# Side chains at the interface of a dihydroflavonol 4-reductase minibinder

Dihydroflavonol 4-reductase is a flowering-plant enzyme in the pathway that makes anthocyanin pigments. The site explored here combines helices and loops, with aromatic and aliphatic patches bordered by charged residues.

Target sequence: MEIEEKERVCVTGAGGYVASWLVKFLLLKGYMVHGTVRDPCDEKKNGHLKKLENASKNLQLFKTDLLDFEGLCEAVGGCTGVEVLQPAITGTQNVLNACLKAKVNKVVVVSSVGAVMLNPNWPKDQDMDEQCWSDTEFCKSIKMWYCLGKTIAETEAIEFGRRNELNIVTICPSIVIGPMLQSTLNASSLFLLRYFKETDGSDTVEGRDCPIVDVRDVAEVLLLVYEKPEADGRYICSSYMIQTQVLVEKLKAMYPNYNYPINFTEVKEEPKLISSKKLQDLGWKYRPLEETIADAVKNYQDSGLLAG

Starting binder, 64 residues: SEELRRMIKRVGAAFIRVVLGQEIEEKLERDGSITDEDVQELLKRAIELGNDELVDEYRKYLNQ

Predicted structure:
Amino acid sequence: MEIEEKERVCVTGAGGYVASWLVKFLLLKGYMVHGTVRDPCDEKKNGHLKKLENASKNLQLFKTDLLDFEGLCEAVGGCTGVEVLQPAITGTQNVLNACLKAKVNKVVVVSSVGAVMLNPNWPKDQDMDEQCWSDTEFCKSIKMWYCLGKTIAETEAIEFGRRNELNIVTICPSIVIGPMLQSTLNASSLFLLRYFKETDGSDTVEGRDCPIVDVRDVAEVLLLVYEKPEADGRYICSSYMIQTQVLVEKLKAMYPNYNYPINFTEVKEEPKLISSKKLQDLGWKYRPLEETIADAVKNYQDSGLLAG
Amino acid sequence: SEELRRMIKRVGAAFIRVVLGQEIEEKLERDGSITDEDVQELLKRAIELGNDELVDEYRKYLNQ
Repeated sequence: MEIEEKERVCVTGAGGYVASWLVKFLLLKGYMVHGTVRDPCDEKKNGHLKKLENASKNLQLFKTDLLDFEGLCEAVGGCTGVEVLQPAITGTQNVLNACLKAKVNKVVVVSSVGAVMLNPNWPKDQDMDEQCWSDTEFCKSIKMWYCLGKTIAETEAIEFGRRNELNIVTICPSIVIGPMLQSTLNASSLFLLRYFKETDGSDTVEGRDCPIVDVRDVAEVLLLVYEKPEADGRYICSSYMIQTQVLVEKLKAMYPNYNYPINFTEVKEEPKLISSKKLQDLGWKYRPLEETIADAVKNYQDSGLLAG
Repeated sequence: SEELRRMIKRVGAAFIRVVLGQEIEEKLERDGSITDEDVQELLKRAIELGNDELVDEYRKYLNQ
């Protein structure tokens, strides 16, 4: 007799940075997981998924992408929930239509603080919360296409859910750092890794604040909002707003033997805060920053990205 | 370009740098490749942003 039976959940782009951690946590909780990947035979991009605990029994990979509606219908079939990672405008519509056809109970859509923060009209003396939306015309005017795409995709997902009575929750992570399960270096991990590898001339680095969150804390959010019936609407997922100089000083204190930037522009304005209070009220807790750094550095050393 | 510089002061160049990197990743995932013309457009935007780190990255890519 099985002691623990769990639902079947689909994770799109399962080999990705956040997605890999989500798959890992779903499998550890006993879920059956449908993971979509463009090419299941690409060992570099997806081989790590097959090594996850419980994957041989509980993980099934589907060759599809967000533009392949028929493949999405196969992947979503039999699932009670879907986690949509790396959505684009058209891809989001395809996944949501597949969810509706399969009568999925709940969909979690991963957006970005790129859909939040580019609002030139938000008052400077207020934290940005889930009421703050990046302005699509402003994104166009400064050619921030990623932020435009995330804003439109998230807006359309929310409206789709309202029109079709489909339970949709959206998550807006900040800059995601922490250990990688995938073998390929992703853009947000490069954000952190780059500070350890100062090149010859000590170029000046901007000393502005950056919002950051641990990849494992993001994956835990995706599970939390799926499992909590009271999870509703939009959630900002960010742990720390940290000045670059403060971050580098912390890295130096923990790992004194790497080459760090030494020149920073002066920060004249108070940091703009984004608030994850709504998510924390739901019960989300995040790791200490030092733990995130230590685990990331160990991962970079073990994978040969940093000398040990 | 003045509006862009003001926005950089509000959200920070580090955030913008990560976003531009994510844009490349999404194009690679969508299309399976990226062209030198795509990178040249991103370089142009990085120069307009005053983000020397991204300028250096894109120039290295174009010089491969």

The binder began with helix 1 against target L118, F138 and I142, and helix 2 running past target F191, I175 and Y146. At each step, a script made swaps in the working design, the best binder so far. All structures and effects on binding came from computer predictions, not measurements.

## Along helix 2

Step 1 was A14D/E26R/E29R. In simulations, this variant bound far less favorably than the starting design. Binder A14 had rested on target F191, E26 had formed a salt bridge with target K150, and E29 had made a backbone hydrogen bond to target R38. No reliable pose emerged. A carboxylate against an aromatic ring, or arginines facing positive residues, could each have been costly.

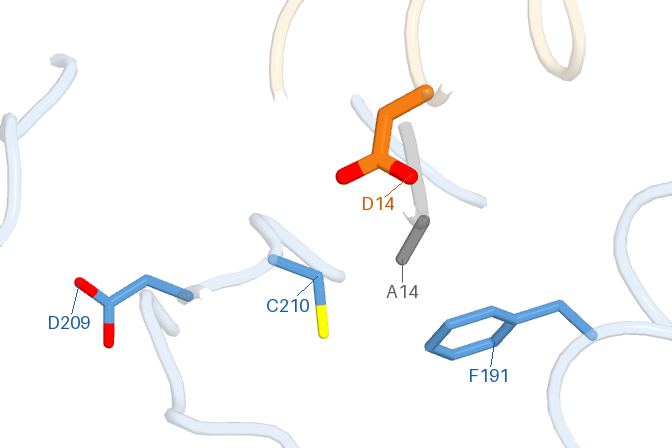
A14D overlaid on the earlier pose near target F191, D209 and C210, with the old side chain gray, the new one orange and target residues blue. These views use one predicted model apiece and draw its polar contacts as dashes; the text counts only contacts that most of the models share.

Step 2, Q22H/A46L, was predicted to bind more strongly than the starting design. Binder H22 kept the glutamine's packing against target Y146 but lost its hydrogen bond, while position 46 in helix 3 had no consistent target contact before or after. Elsewhere, binder F15 gained target C147 and binder R17 settled against target R194 despite their like charges, as helix 1 gave up some contacts. An imidazole may suit the tyrosine ring, though neither swap could be credited alone. Both entered the working design.

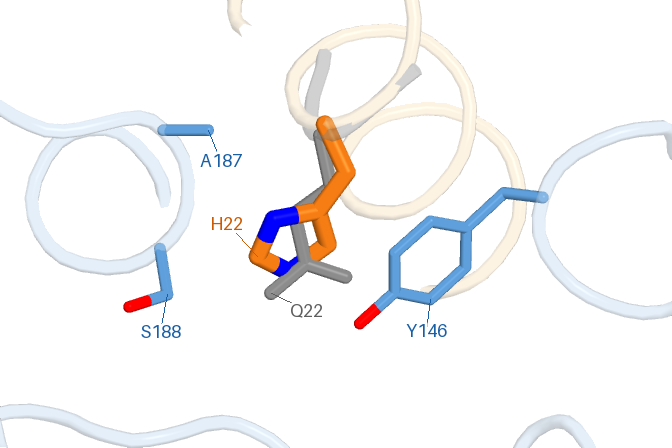
Q22H beside target Y146, A187 and S188.

Step 3 brought H22I/E23D, after which predicted binding was severely impaired. Binder H22 had leaned on target Y146, and E23 had lain against target W145 and Y146 while hydrogen-bonding to their backbone. The variant could not be placed with confidence. Aspartate, one carbon shorter, may not have reached that backbone, and isoleucine offered no ring to the tyrosine.

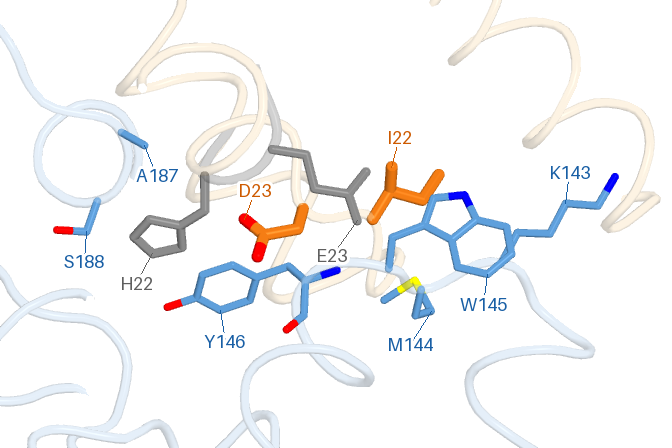
H22I/E23D overlaid on the earlier pose near target W145, Y146 and A187.

## The aromatic patches and their polar borders

In step 4, the computed effect of L4I/E29R/E53F was a large drop in binding. Binder L4 had touched target F138 and I142, E29 had grazed target R38, and E53 had hydrogen-bonded to the backbone of target E206. The new pose was uncertain, but phenylalanine cannot make that side-chain bond, and R29 again risked repulsion from target R38.

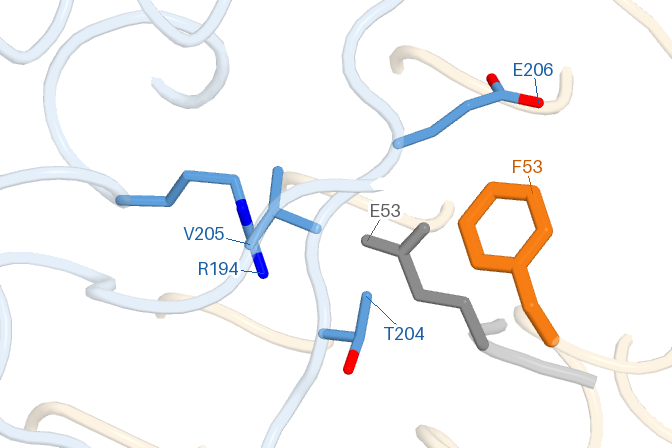
E53F overlaid on the earlier pose near target R194, V205 and E206.

Step 5, A14Y/E23F, seemed highly unfavorable to predicted binding. No dependable arrangement replaced the fit of binder A14 against target F191, or of E23 against target W145 and Y146. Tyrosine may have been too large for the alanine's space, while phenylalanine lacked the oxygens that had engaged the target backbone.

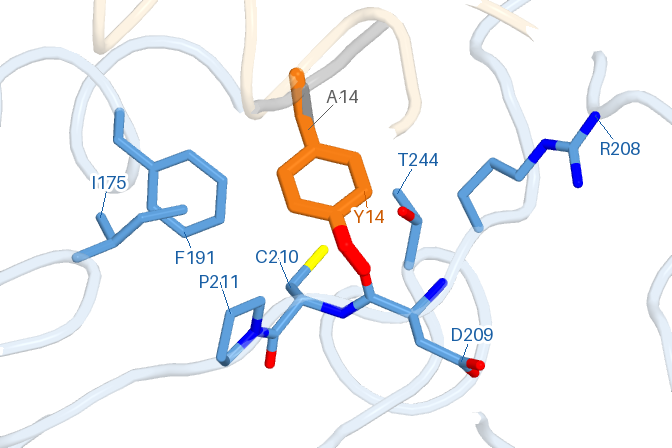
A14Y among target I175, F191, R208 and C210.

Step 6 tried E23N/R45Q, and the simulated complex was far less favorable than with the working design. Binder R45 had lain along target K143 and hydrogen-bonded to its backbone, close to where E23 held target W145 and Y146. Both replacements were polar but shorter and uncharged, so reach or charge may have mattered. The pose was too uncertain to tell.

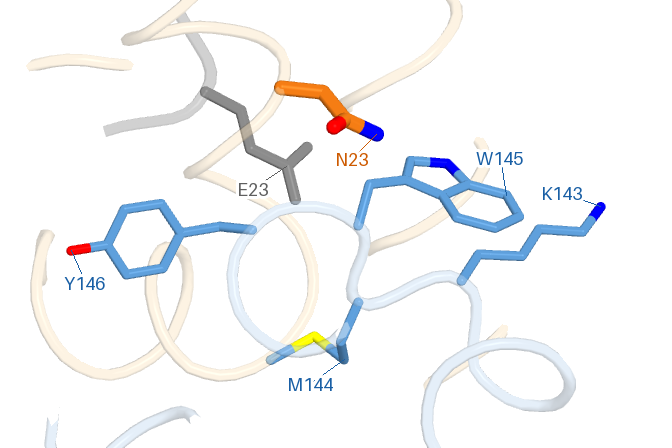
E23N overlaid on the earlier pose beside target K143, M144, W145 and Y146.

Step 7, A13R/R45W, came out much weaker than the working design in the prediction, with no clear docking position. Binder A13 had sat against target E206, sharing a backbone hydrogen bond. Arginine matched that glutamate in charge but may have crowded such a close approach. Tryptophan, meanwhile, put a rigid ring where flexible R45 had followed target K143.

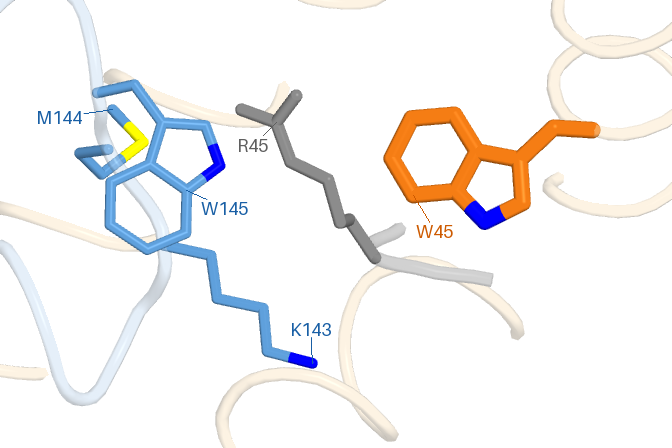
R45W overlaid on the earlier pose near target K143, M144 and W145.

Following V18F/E23T in step 8, modelled binding was impaired and the pose was unreliable. Binder V18 had nestled among target I175, S188 and F191, a space phenylalanine may have overfilled. Threonine at 23 probably lacked the glutamate's reach to the backbone of target W145 and Y146.

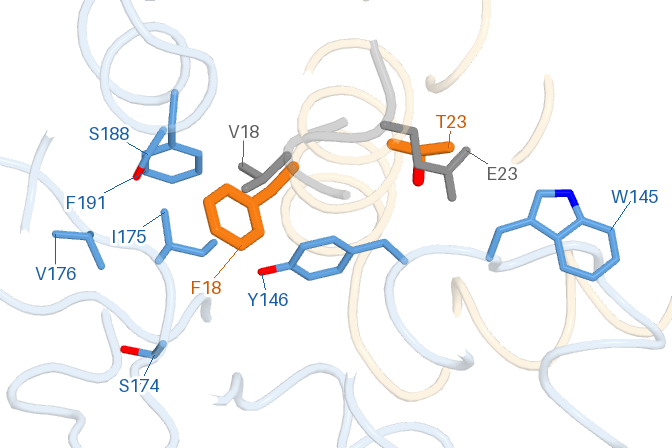
V18F/E23T with target W145, Y146, I175, S188 and F191.

## Helix 1 and the neighboring hydrophobic surface

In step 9, E3Q/M7Q had little computed effect on binding. Binder position 3 lost a faint contact with target P120, and Q7 kept the methionine's contact with target F138 but not L118. Elsewhere, binder I16 picked up target M144, while R45 and E53 lost their hydrogen bonds to the target backbone. Position 7 apparently tolerated a polar side chain of similar length. The working design stayed as it was.

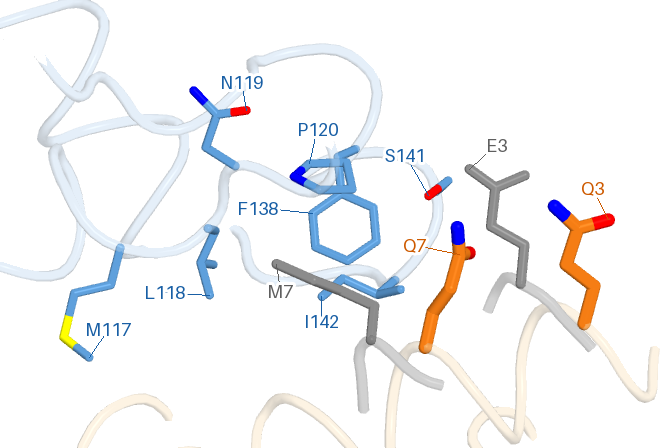
E3Q/M7Q near target L118, P120, F138 and I142.

Step 10, F15L/E53D, appeared unfavorable to binding in the model. Binder F15 had contacted target L118 and C147, whereas leucine met target M117 and I175 in a shifted pose. D53 lost the hydrogen bond to target E206 and only brushed target T199. Helix 1 gained contacts, but binder V19 left target M144, and the salt bridge from binder E48 to target K143 broke. The larger ring may have helped hold helix 2 in register.

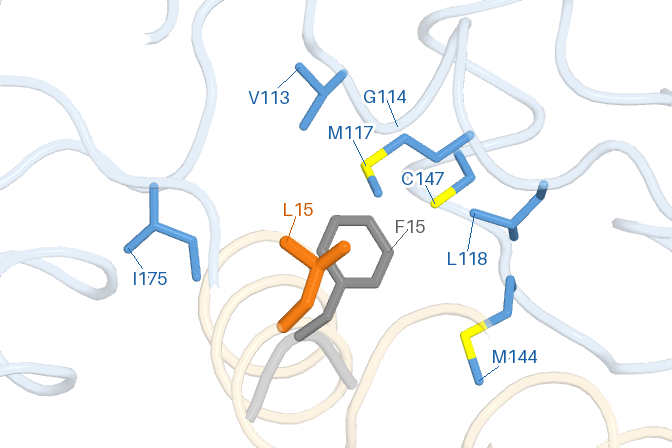
F15L among target M117, L118, C147 and I175.

Step 11 combined V11L/E23D/E29R, which bound far less favorably in simulations and yielded no trustworthy pose. Binder V11 had rested on target L118, where leucine would have added bulk. The other swaps again shortened the side chain reaching target W145 and Y146 and placed a positive charge near target R38, leaving the blame unresolved.

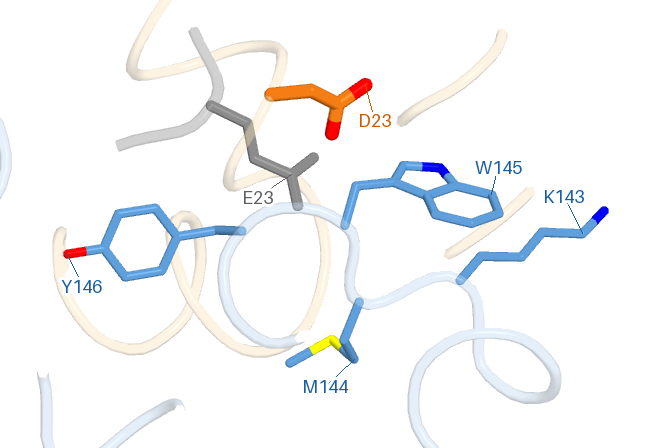
E23D overlaid on the earlier pose near target M144, W145 and Y146.

Step 12, M7S/E23D, was also predicted to be much weaker than the working design, and its placement was uncertain. Serine was probably too small to cover target L118 and F138 as binder M7 had. Aspartate again replaced the glutamate bonded to the backbone of target W145 and Y146, adding to the suspicion that length mattered there.

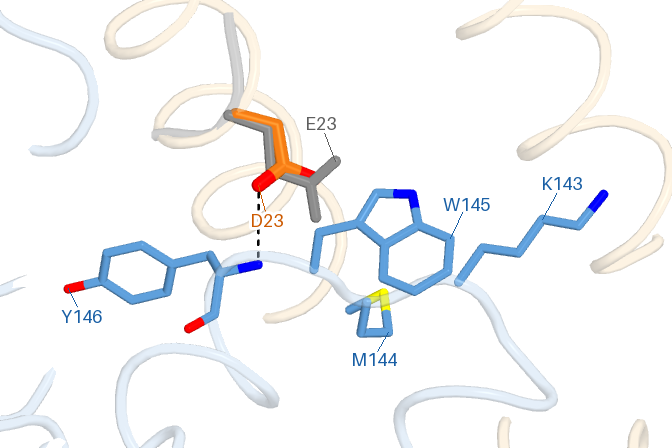
E23D beside target K143, M144, W145 and Y146.

## Helices 3 and 4 and the rim of the site

Step 13 made E48L/K60Q, and the modelled complex showed badly impaired binding, with no settled pose. Binder E48 had paired with target K143, and K60 with target D200 and D203. Neutral replacements could not form those salt bridges, so charge pairing at the rim may have helped orient the binder.

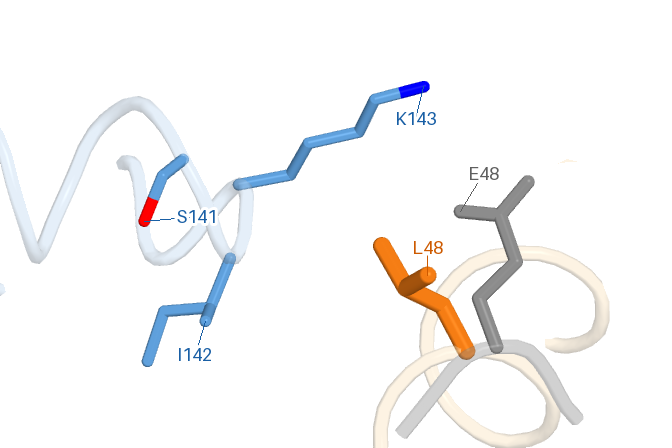
E48L near target S141, I142 and K143.

In step 14, the predicted effect of L4F/E29S/R45L was a steep loss of binding. Phenylalanine enlarged the side chain facing target F138 and I142, serine removed a negative charge near target R38, and leucine could not reproduce the hydrogen bond from binder R45 to target K143. Without a credible pose, these possible costs could not be separated.

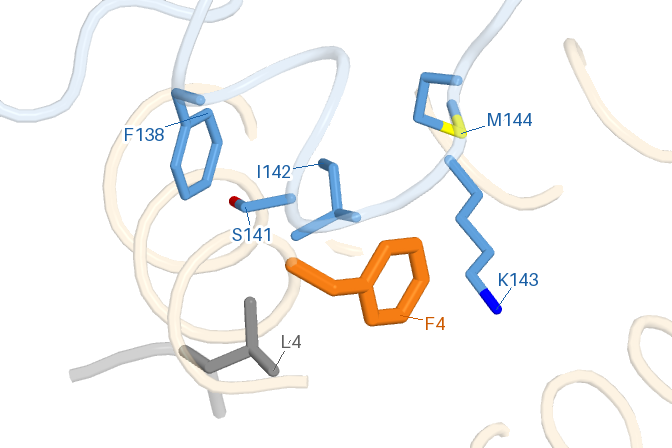
L4F overlaid on the earlier pose near target F138, I142 and M144.

Step 15, L4I/A14S/E53L, seemed about neutral for predicted binding and was not kept. Binder I4 retained target I142 but lost F138, and S14 touched target F191 as alanine had. L53 gave up the hydrogen bond to target E206 and merely skimmed the surface. That bond therefore looked dispensable, and L4I became a less likely cause of the drop in step 4. Serine's fit, unlike the variants carrying aspartate or tyrosine, suggested that position 14 suited something small and uncharged.

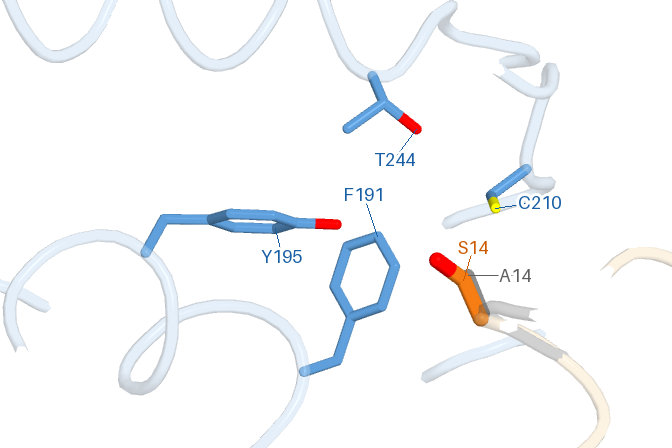
A14S beside target F191, Y195 and C210.

Step 16 tested E25T/R45Y, which bound far less favorably in simulations and could not be docked convincingly. Binder E25 had lain against target N186 and A187, hydrogen-bonding to the latter's backbone. Threonine may have fallen short of that bond, while tyrosine may have fitted poorly where R45 had met target K143.

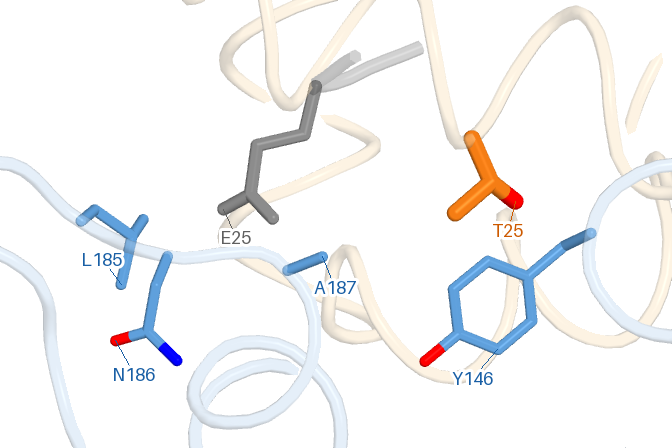
E25T overlaid on the earlier pose near target L185, N186 and A187.

Step 17, M7R/G50N/N51D, was predicted to bind much more strongly than the working design. Binder R7 kept the methionine's contact with target F138, traded L118 for I142 and added a hydrogen bond to target S141, a plausible use of a long stem with a polar tip. Positions 50 and 51 had made no consistent target contact before. Now binder N50 touched target D203, while D51 formed a salt bridge with target R194, lay against V205 and E206, and hydrogen-bonded to the E206 backbone.

The pose shifted, bringing binder R10 and V11 onto target F138. Binder V18 left target I175, and both the R45 hydrogen bond and the E48 salt bridge to target K143 disappeared, so neither looked essential in this arrangement. The swaps shared the credit and were all kept.

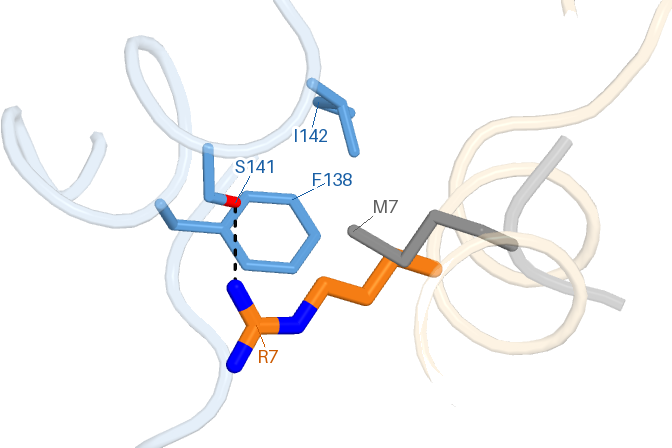
M7R with target F138, S141 and I142, the old binder overlaid on the new pose.

## What this target favors

The best design overall was M7R/Q22H/A46L/G50N/N51D, with a confidently modelled interface and far better predicted binding than the start.

Its sequence: SEELRRRIKRVGAAFIRVVLGHEIEEKLERDGSITDEDVQELLKRLIELNDDELVDEYRKYLNQ

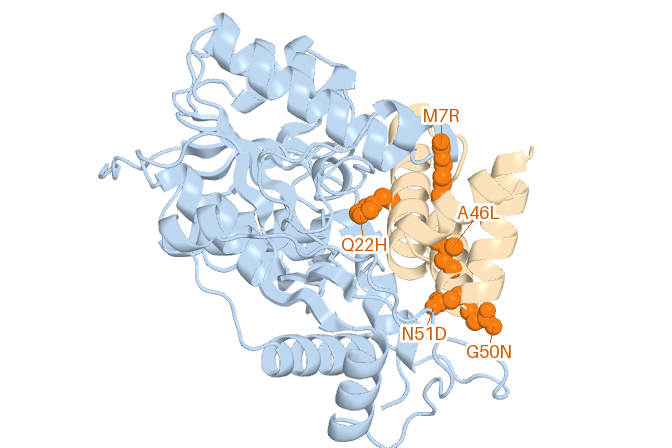
The whole final complex, with the target pale blue, the binder pale orange and side chains that differ from the start as orange spheres.

The predictions favored helix 2 as the center of the interface: a small residue at binder position 14 against target F191, phenylalanine at 15 among target L118, C147 and I175, compact valines at 18 and 19, and histidine at 22 against target Y146. Glutamates at 23 and 25 reached the target backbone. Every variant replacing E23 fared worse, although each carried other swaps.

Around that center, the models favored a long, polar-tipped residue at binder position 7 beside target F138 and S141, and the N50/D51 pair, with the acid facing target R194. In the best design, binder L43, L46 and I47 also covered target L190, and binder E29 paired with target R38.

Since swaps always came in groups, the cautions are inferences. The predictions argued against bulk at binder positions 13, 14 and 18, shortening 23 or 25, putting arginine at 29, and removing the charges at 48 and 60 together. Variants replacing R45 all fared poorly too, though its hydrogen bond did not explain why.